Editing a minibinder against an Arenimonas N-acetyltransferase domain

A glutamate sits on a strand of this target, its charge set beside a patch of glycines and hydrophobic side chains. The target is an N-acetyltransferase domain-containing protein from Arenimonas, and the binder is a 64-residue minibinder. Every structure and outcome here is a computed prediction, and none has been measured.

Target sequence: MDTLAGPRLHLRPLSPGDAALYAGLYADPDTMRHVLPPAAGERARRAFDAALAASTRPWPTARVWTLVRPPETQAFGLVGLDPDGLGGAEVGAMIPPARQGQGYATEALALLAAHAFKELGLVSLHTRHADGHGLAEGLMRRLGFEPAPRQDGPHPVRWRLSRARWQALQGDK

Starting binder: MWKEVSKELALVAKDYDFKVVEKDGKFYVDVDQARKLYPEASQSSSFKPNPLYEILSAEGGVEI

Structure prediction before any mutation:
Amino acid sequence: MDTLAGPRLHLRPLSPGDAALYAGLYADPDTMRHVLPPAAGERARRAFDAALAASTRPWPTARVWTLVRPPETQAFGLVGLDPDGLGGAEVGAMIPPARQGQGYATEALALLAAHAFKELGLVSLHTRHADGHGLAEGLMRRLGFEPAPRQDGPHPVRWRLSRARWQALQGDK
Amino acid sequence: MWKEVSKELALVAKDYDFKVVEKDGKFYVDVDQARKLYPEASQSSSFKPNPLYEILSAEGGVEI
């Protein structure tokens, strides 16, 4: 996995040195709200080890990058892809509150989409976030995602971006 | 249904009281039991860089 570089952000692949960042996000009750109980100590370390192991396996497996804003060297957030085995992947981001509202999620997901469609051969990206805890509607629309058709079931897709649509949006520039 | 998982993910699953079995050197988690333990998390459709999401979001499985 390579670093993905944008105008303000670098997306650096998850590495053994990111244990403290990862554990800190998993110990934060606000970040883990409506997901699972927060973890600390050895539990947080095991969660990091599992994410690192998945992210270092050959594609297709879950992939995680850290967010770095040069000239800062400390990573402050995470983004990831989780391939679905059908040519698509779910995307997600964890941005701490102090860094929210500055466009970082939009920039990170734009870099990730380009990587997904150009390098990983994916044909779609999607999200499945619950109300009030996912990526904002405005952000999703700015990236070219469209609301998915209504679905029944436990984990409905909420937003989707096809490779064809992504390519067309690039050609309009 | 049962989802095959890595050894690392199996340890995390045990931390959250998911049922884990080992068969023929492979690890499996009972997805239905896991979803019953955390029904709100299983209804959350967001991927967050969270290794347990692989289990809670599983759409298929195997017999063991």

That glutamate is the target's E90. The binder's first helix lies against the target's R43, R46 and A47, while a loop around binder positions 47–50 reaches the strands and leads into a third helix. Each step edits the reference, meaning the leading binder at that point, and is compared with it.

Step 1. With L52F, the predicted association with the target deteriorates. Both side chains touch the target's L36 from the third helix, so the ring finds no new partner. Nearby, the binder's N50 and P51 lose interactions with the target's Y26, perhaps displaced by the extra bulk.

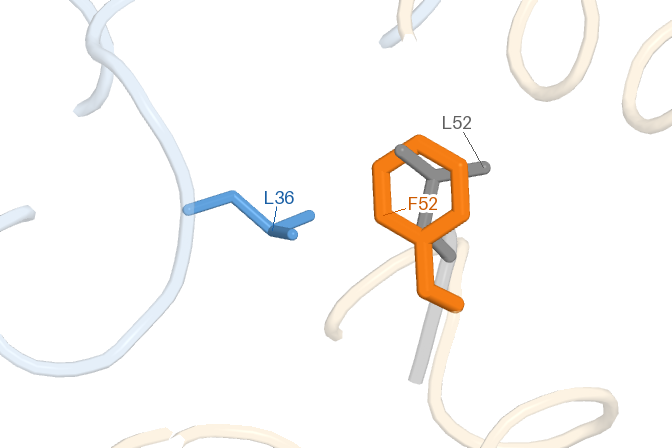
L52F beside the target's L36, with the old side chain gray, the new one orange and target residues blue. Only one of the repeated predictions is pictured each time, with dashes for its possible hydrogen bonds; the description keeps to bonds found in a majority of the models.

Step 2. The F47L variant is predicted to bind about as well as the reference, which stays. The loop phenylalanine lies over the target's G80, D82, E90 and V91, whereas leucine turns to V35 and L36. The binder's K48 moves onto the target's G80 and L81, which may compensate.

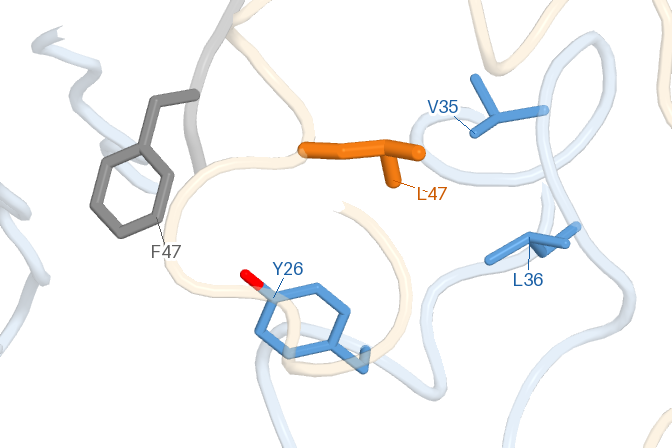
F47L with the target's Y26, V35 and L36, the old binder laid onto the new pose.

Step 3. Y53F produces equivalent binding in the model and is not kept. This third-helix tyrosine hydrogen-bonds to the target's E90. Without the hydroxyl, the ring rests against the target's V35 instead, suggesting that the bond is replaceable.

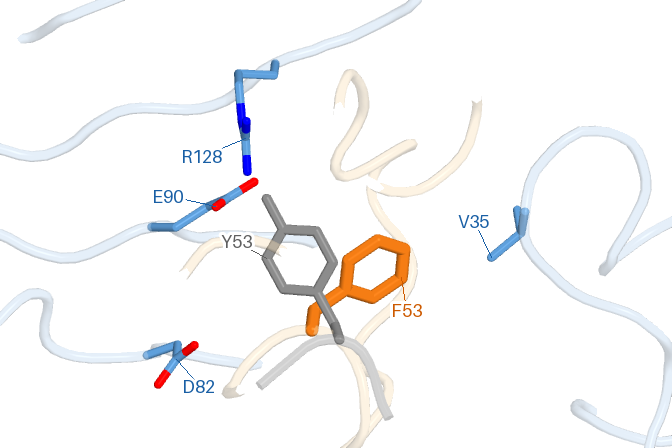
Y53F with the target's V35, D82, E90 and R128.

Step 4. The edit is S45K, and the predicted verdict is neutral. Serine and lysine alike only graze the target's R128 and H129 from the loop, so the added charge has little to work with. The reference stands.

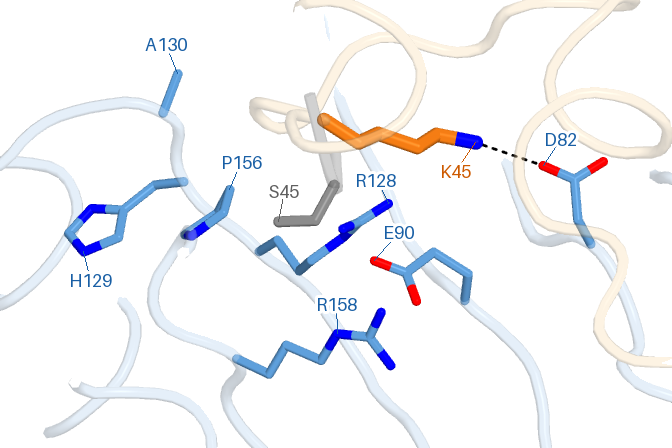
S45K near the target's E90, R128 and H129.

Step 5. With S45Y, the modelled association improves, and this variant becomes the reference. Tyrosine merely brushes the target's R128, much as serine does, and the binder's P49 and P51 lose some packing. The contacts do not explain the gain.

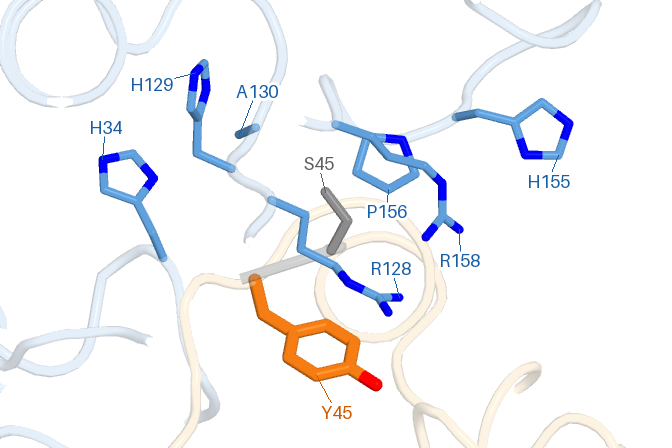
S45Y near the target's H34, R128 and H129.

Step 6. Set against the reference, the Y45M variant is expected to bind about the same. Methionine trades a glancing contact with the target's R128 for hydrophobic packing against V35 and L36, while the binder's N50 loses its hydrogen bond to the target's Y26. Tyrosine stays.

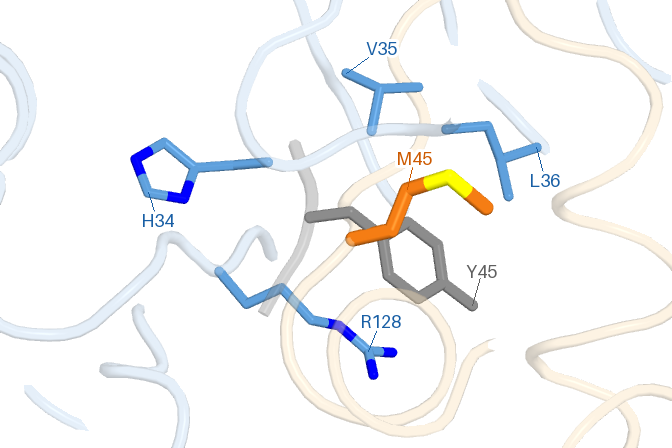
Y45M with the target's V35, L36 and R128.

Step 7. Y53D produces looser predicted binding. Tyrosine lies against the target's D82 and E90, donating a hydrogen bond to the latter. Aspartate forms a salt bridge with the target's R128 but brings negative charge close to both acids. Since phenylalanine is tolerated here, repulsion or the missing ring is a likelier cause than the missing hydroxyl.

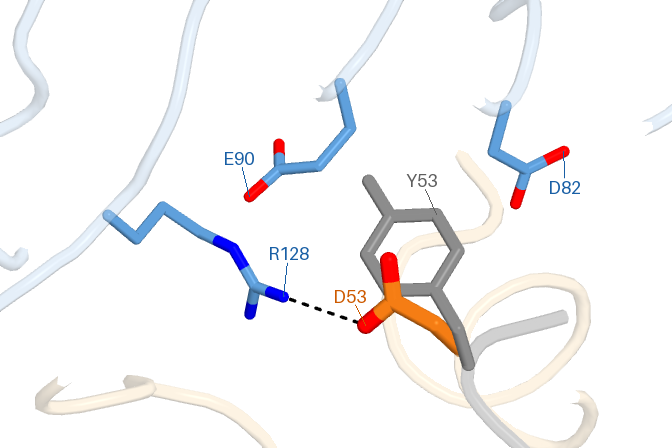
Y53D among the target's D82, E90 and R128.

Step 8. For K48V, the predicted verdict is stabilizing, and valine is carried forward. Both residues contact the target's G80, E90, V91 and G92. Glycines leave a strand's surface exposed, and a compact, branched side chain plausibly covers it without the cost of confining a flexible, charged lysine. The binder's S42 also gains a backbone hydrogen bond to the target's R128.

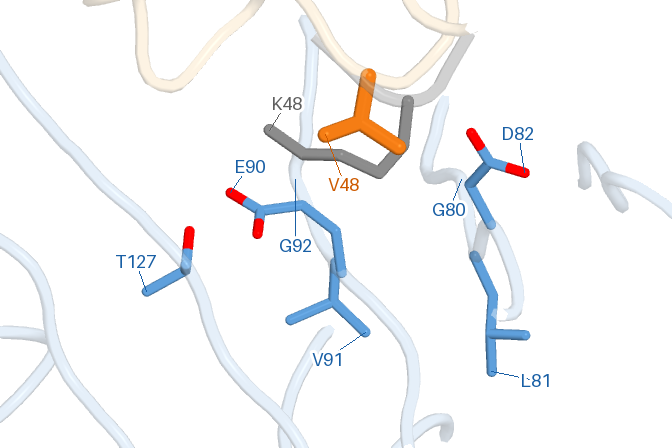
K48V over the target's G80, E90, V91 and G92.

Step 9. With P49A, the computed association weakens. The loop proline nestles against the target's L78, V79, G92 and A93. Alanine keeps the backbone hydrogen bond to the target's Y22, but of that patch it reaches only L78. The ring probably both fills space and stiffens the loop.

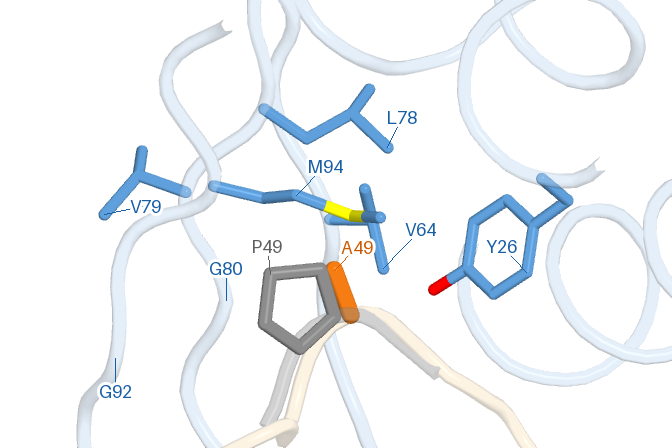
P49A with the target's L78, V79 and G92.

Step 10. The variant carrying S6Q and L52F is predicted to bind far more weakly than the reference. Beforehand, S6 skims the target's R57 and L52 touches its L36. The model cannot place the variant reliably, so its contacts are unknown. L52F is unfavorable alone in step 1, but the share due to S6Q is uncertain.

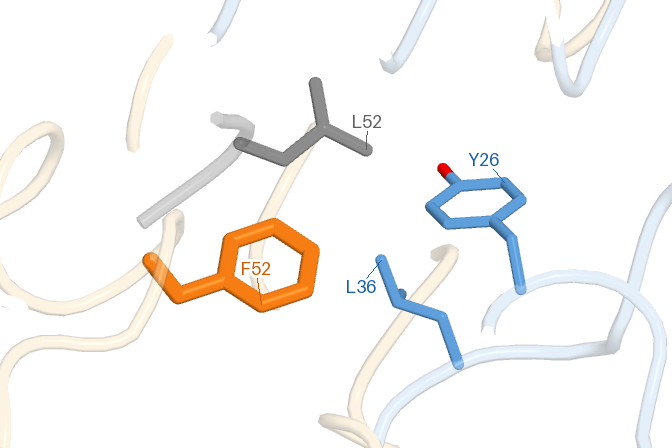
L52F near the target's Y26 and L36, the variant laid onto the earlier design's pose.

Step 11. Y45S and F47Q together produce tighter predicted binding and give the new reference. Since step 8, Y45 has lain against the target's G92, A93 and M140, and F47 against V35 and L36. Serine now hydrogen-bonds to the target's E90, touches T127 and pairs its backbone with that of R128, while glutamine retains the V35 contact. A small residue seems to let the loop approach the strand, though neither edit can be credited alone.

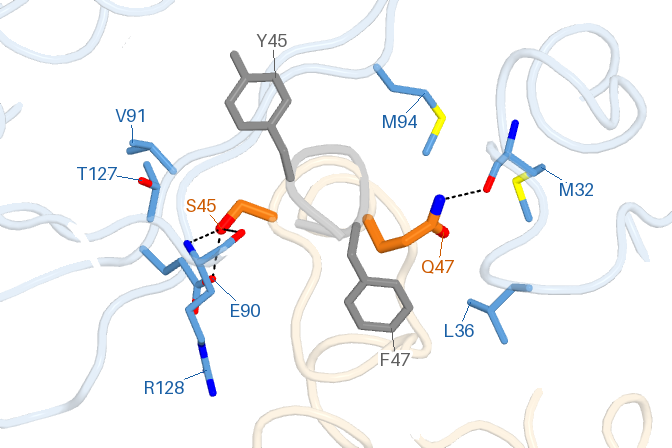
Y45S and F47Q with the target's L36, E90, T127 and R128.

Step 12. The edits are V48K and P49A, and the predicted verdict is strongly destabilizing. Lysine forms salt bridges with the target's D82 and E90 but gives up valine's contacts with L81, V91 and G92. Alanine loses the target's V79 and M94. The new charge pairs apparently cannot make up for the combined loss of packing.

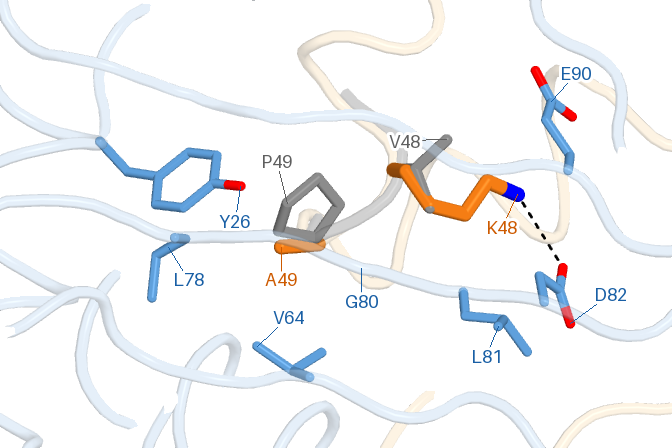
V48K and P49A with the target's L78, G80, D82 and E90.

Step 13. With S42L and P49A, the predicted association deteriorates. Leucine, like serine, stays at the fringe of the target's R128, and alanine again lets go of the target's V79 and M94. The result resembles step 9, with no sign that leucine compensates.

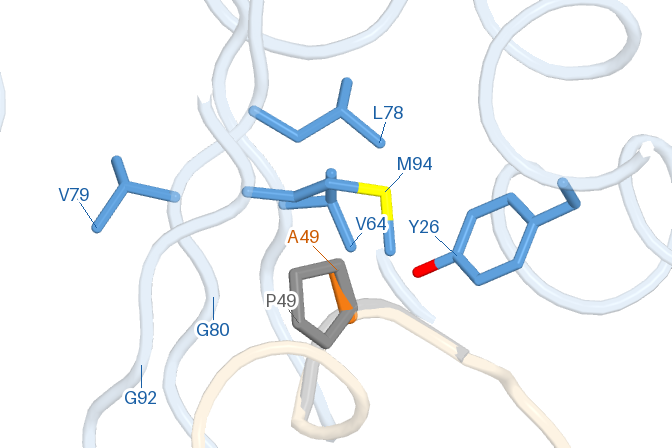
P49A with the target's L78, V79 and M94.

Step 14. The S45R variant is expected to bind much more weakly than the reference. Arginine makes a salt bridge with the target's E90 but loses serine's contact with T127 and its bonds to the R128 backbone. The binder's Q43 also unpairs from the target's H129. Large residues are accepted here in earlier steps, so the penalty probably belongs to this closer loop arrangement.

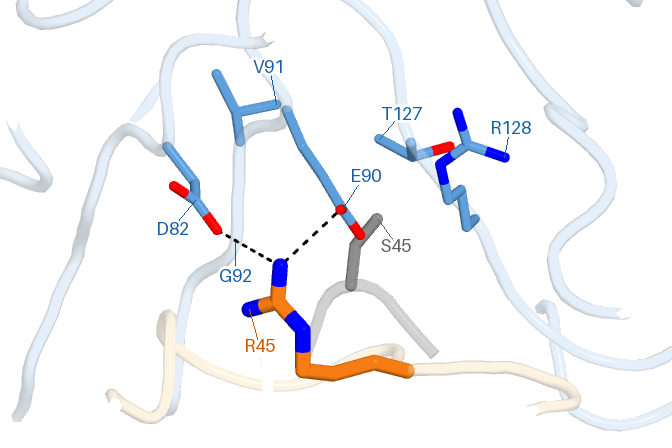
S45R with the target's E90, T127 and R128.

Step 15. P49A, alone on the present reference, produces looser binding in the model. Alanine still reaches the target's V64 and L78 but leaves V79 and M94. This could account for step 13, and it suggests that V48K adds to the larger loss in step 12.

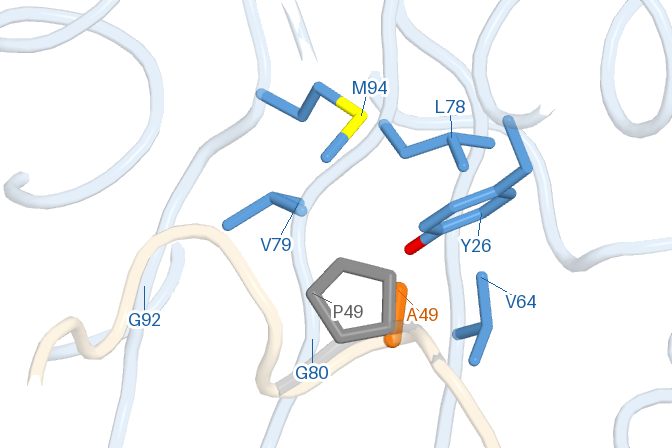
P49A with the target's V64, L78, V79 and M94.

Step 16. For P51F, the predicted verdict is strongly destabilizing. Proline, at the start of the third helix, fits against the target's A47, A50 and A51. Phenylalanine keeps A47 and reaches Y22, Y26, L36 and A39, yet the binder's Q43 and N50 lose hydrogen bonds. Its bulk may push the loop out of position.

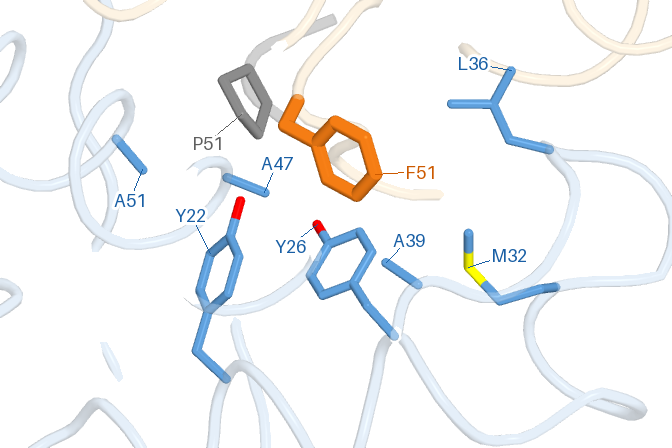
P51F with the target's Y22, Y26, L36 and A47.

Step 17. With V48F, the modelled association deteriorates sharply. The ring keeps the target's G80 and L81 and adds D82, but abandons E90, V91 and G92. The binder's Q43 again loses its backbone pairing. Phenylalanine appears too large to sit where valine does.

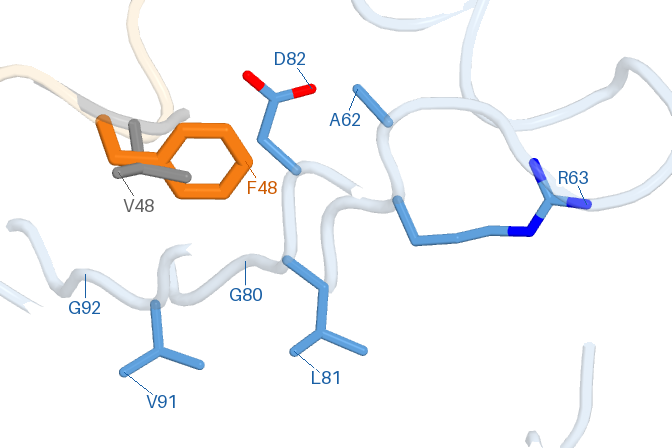
V48F with the target's G80, L81, D82 and V91.

Step 18. The variant with A41I and L52M is predicted to bind far more weakly than the reference. Both original residues touch the target's L36. Methionine still does, while isoleucine moves to the target's V35 and makes a backbone hydrogen bond to R128. The whole binder shifts, and its V12 and Y16 lose first-helix contacts. Either edit could be responsible.

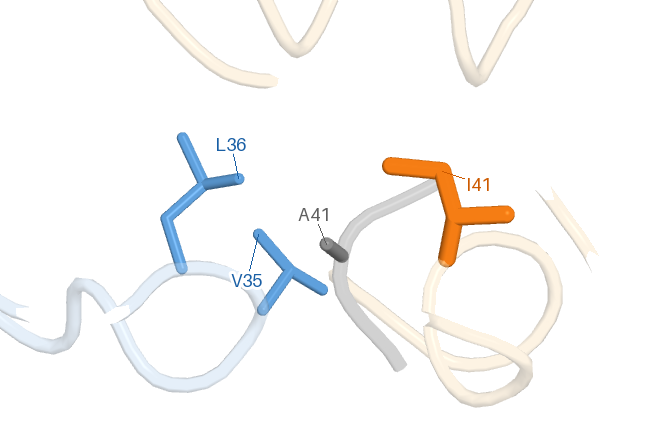
A41I beside the target's V35 and L36.

Step 19. V48A produces much looser predicted binding. Alanine loses valine's entire patch on the target's strands and only grazes M94, and the binder's Q43 loses its pairing with the target's H129. Shrinking this side chain seems to unseat the loop, as enlarging it does.

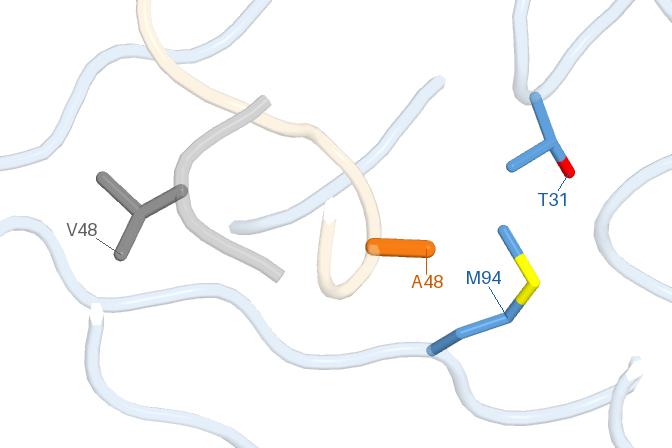
V48A with the target's T31 and M94, the old binder laid onto the new pose.

The best design overall comes from step 11. It is predicted to bind far better than the start, with a confidently modelled interface. Position 45 has returned to serine, so the net edits are F47Q and K48V.

Final binder: MWKEVSKELALVAKDYDFKVVEKDGKFYVDVDQARKLYPEASQSSSQVPNPLYEILSAEGGVEI

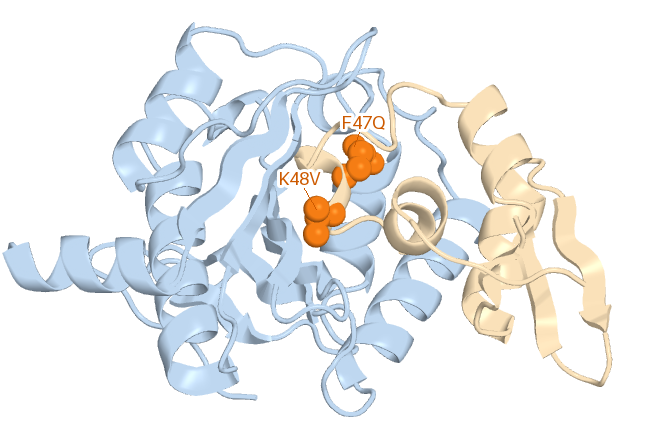
The final complex, with the target pale blue, the binder pale orange and side chains that differ from the start as orange spheres.

The predictions favor a binder whose loop fits closely against the target's strands. Position 48 wants a compact, branched hydrophobic residue over the target's G80, V91 and G92, with valine preferred to alanine, phenylalanine or lysine. Proline suits position 49, against the target's V64, L78, V79 and M94, and position 51, against its helical alanines. With glutamine at 47, serine at 45 is favored, bonding to the target's E90 and R128 backbone.

Leucine is the safest choice tried at 52, and either tyrosine or phenylalanine serves at 53. The binder's E8, L11, V12, D15 and Y16 supply the first-helix contacts, though no edit tests them. The predictions argue against negative charge beside the target's D82 and E90, extra bulk at binder positions 48, 51 and 52, and salt bridges gained at the expense of close packing or backbone hydrogen bonds.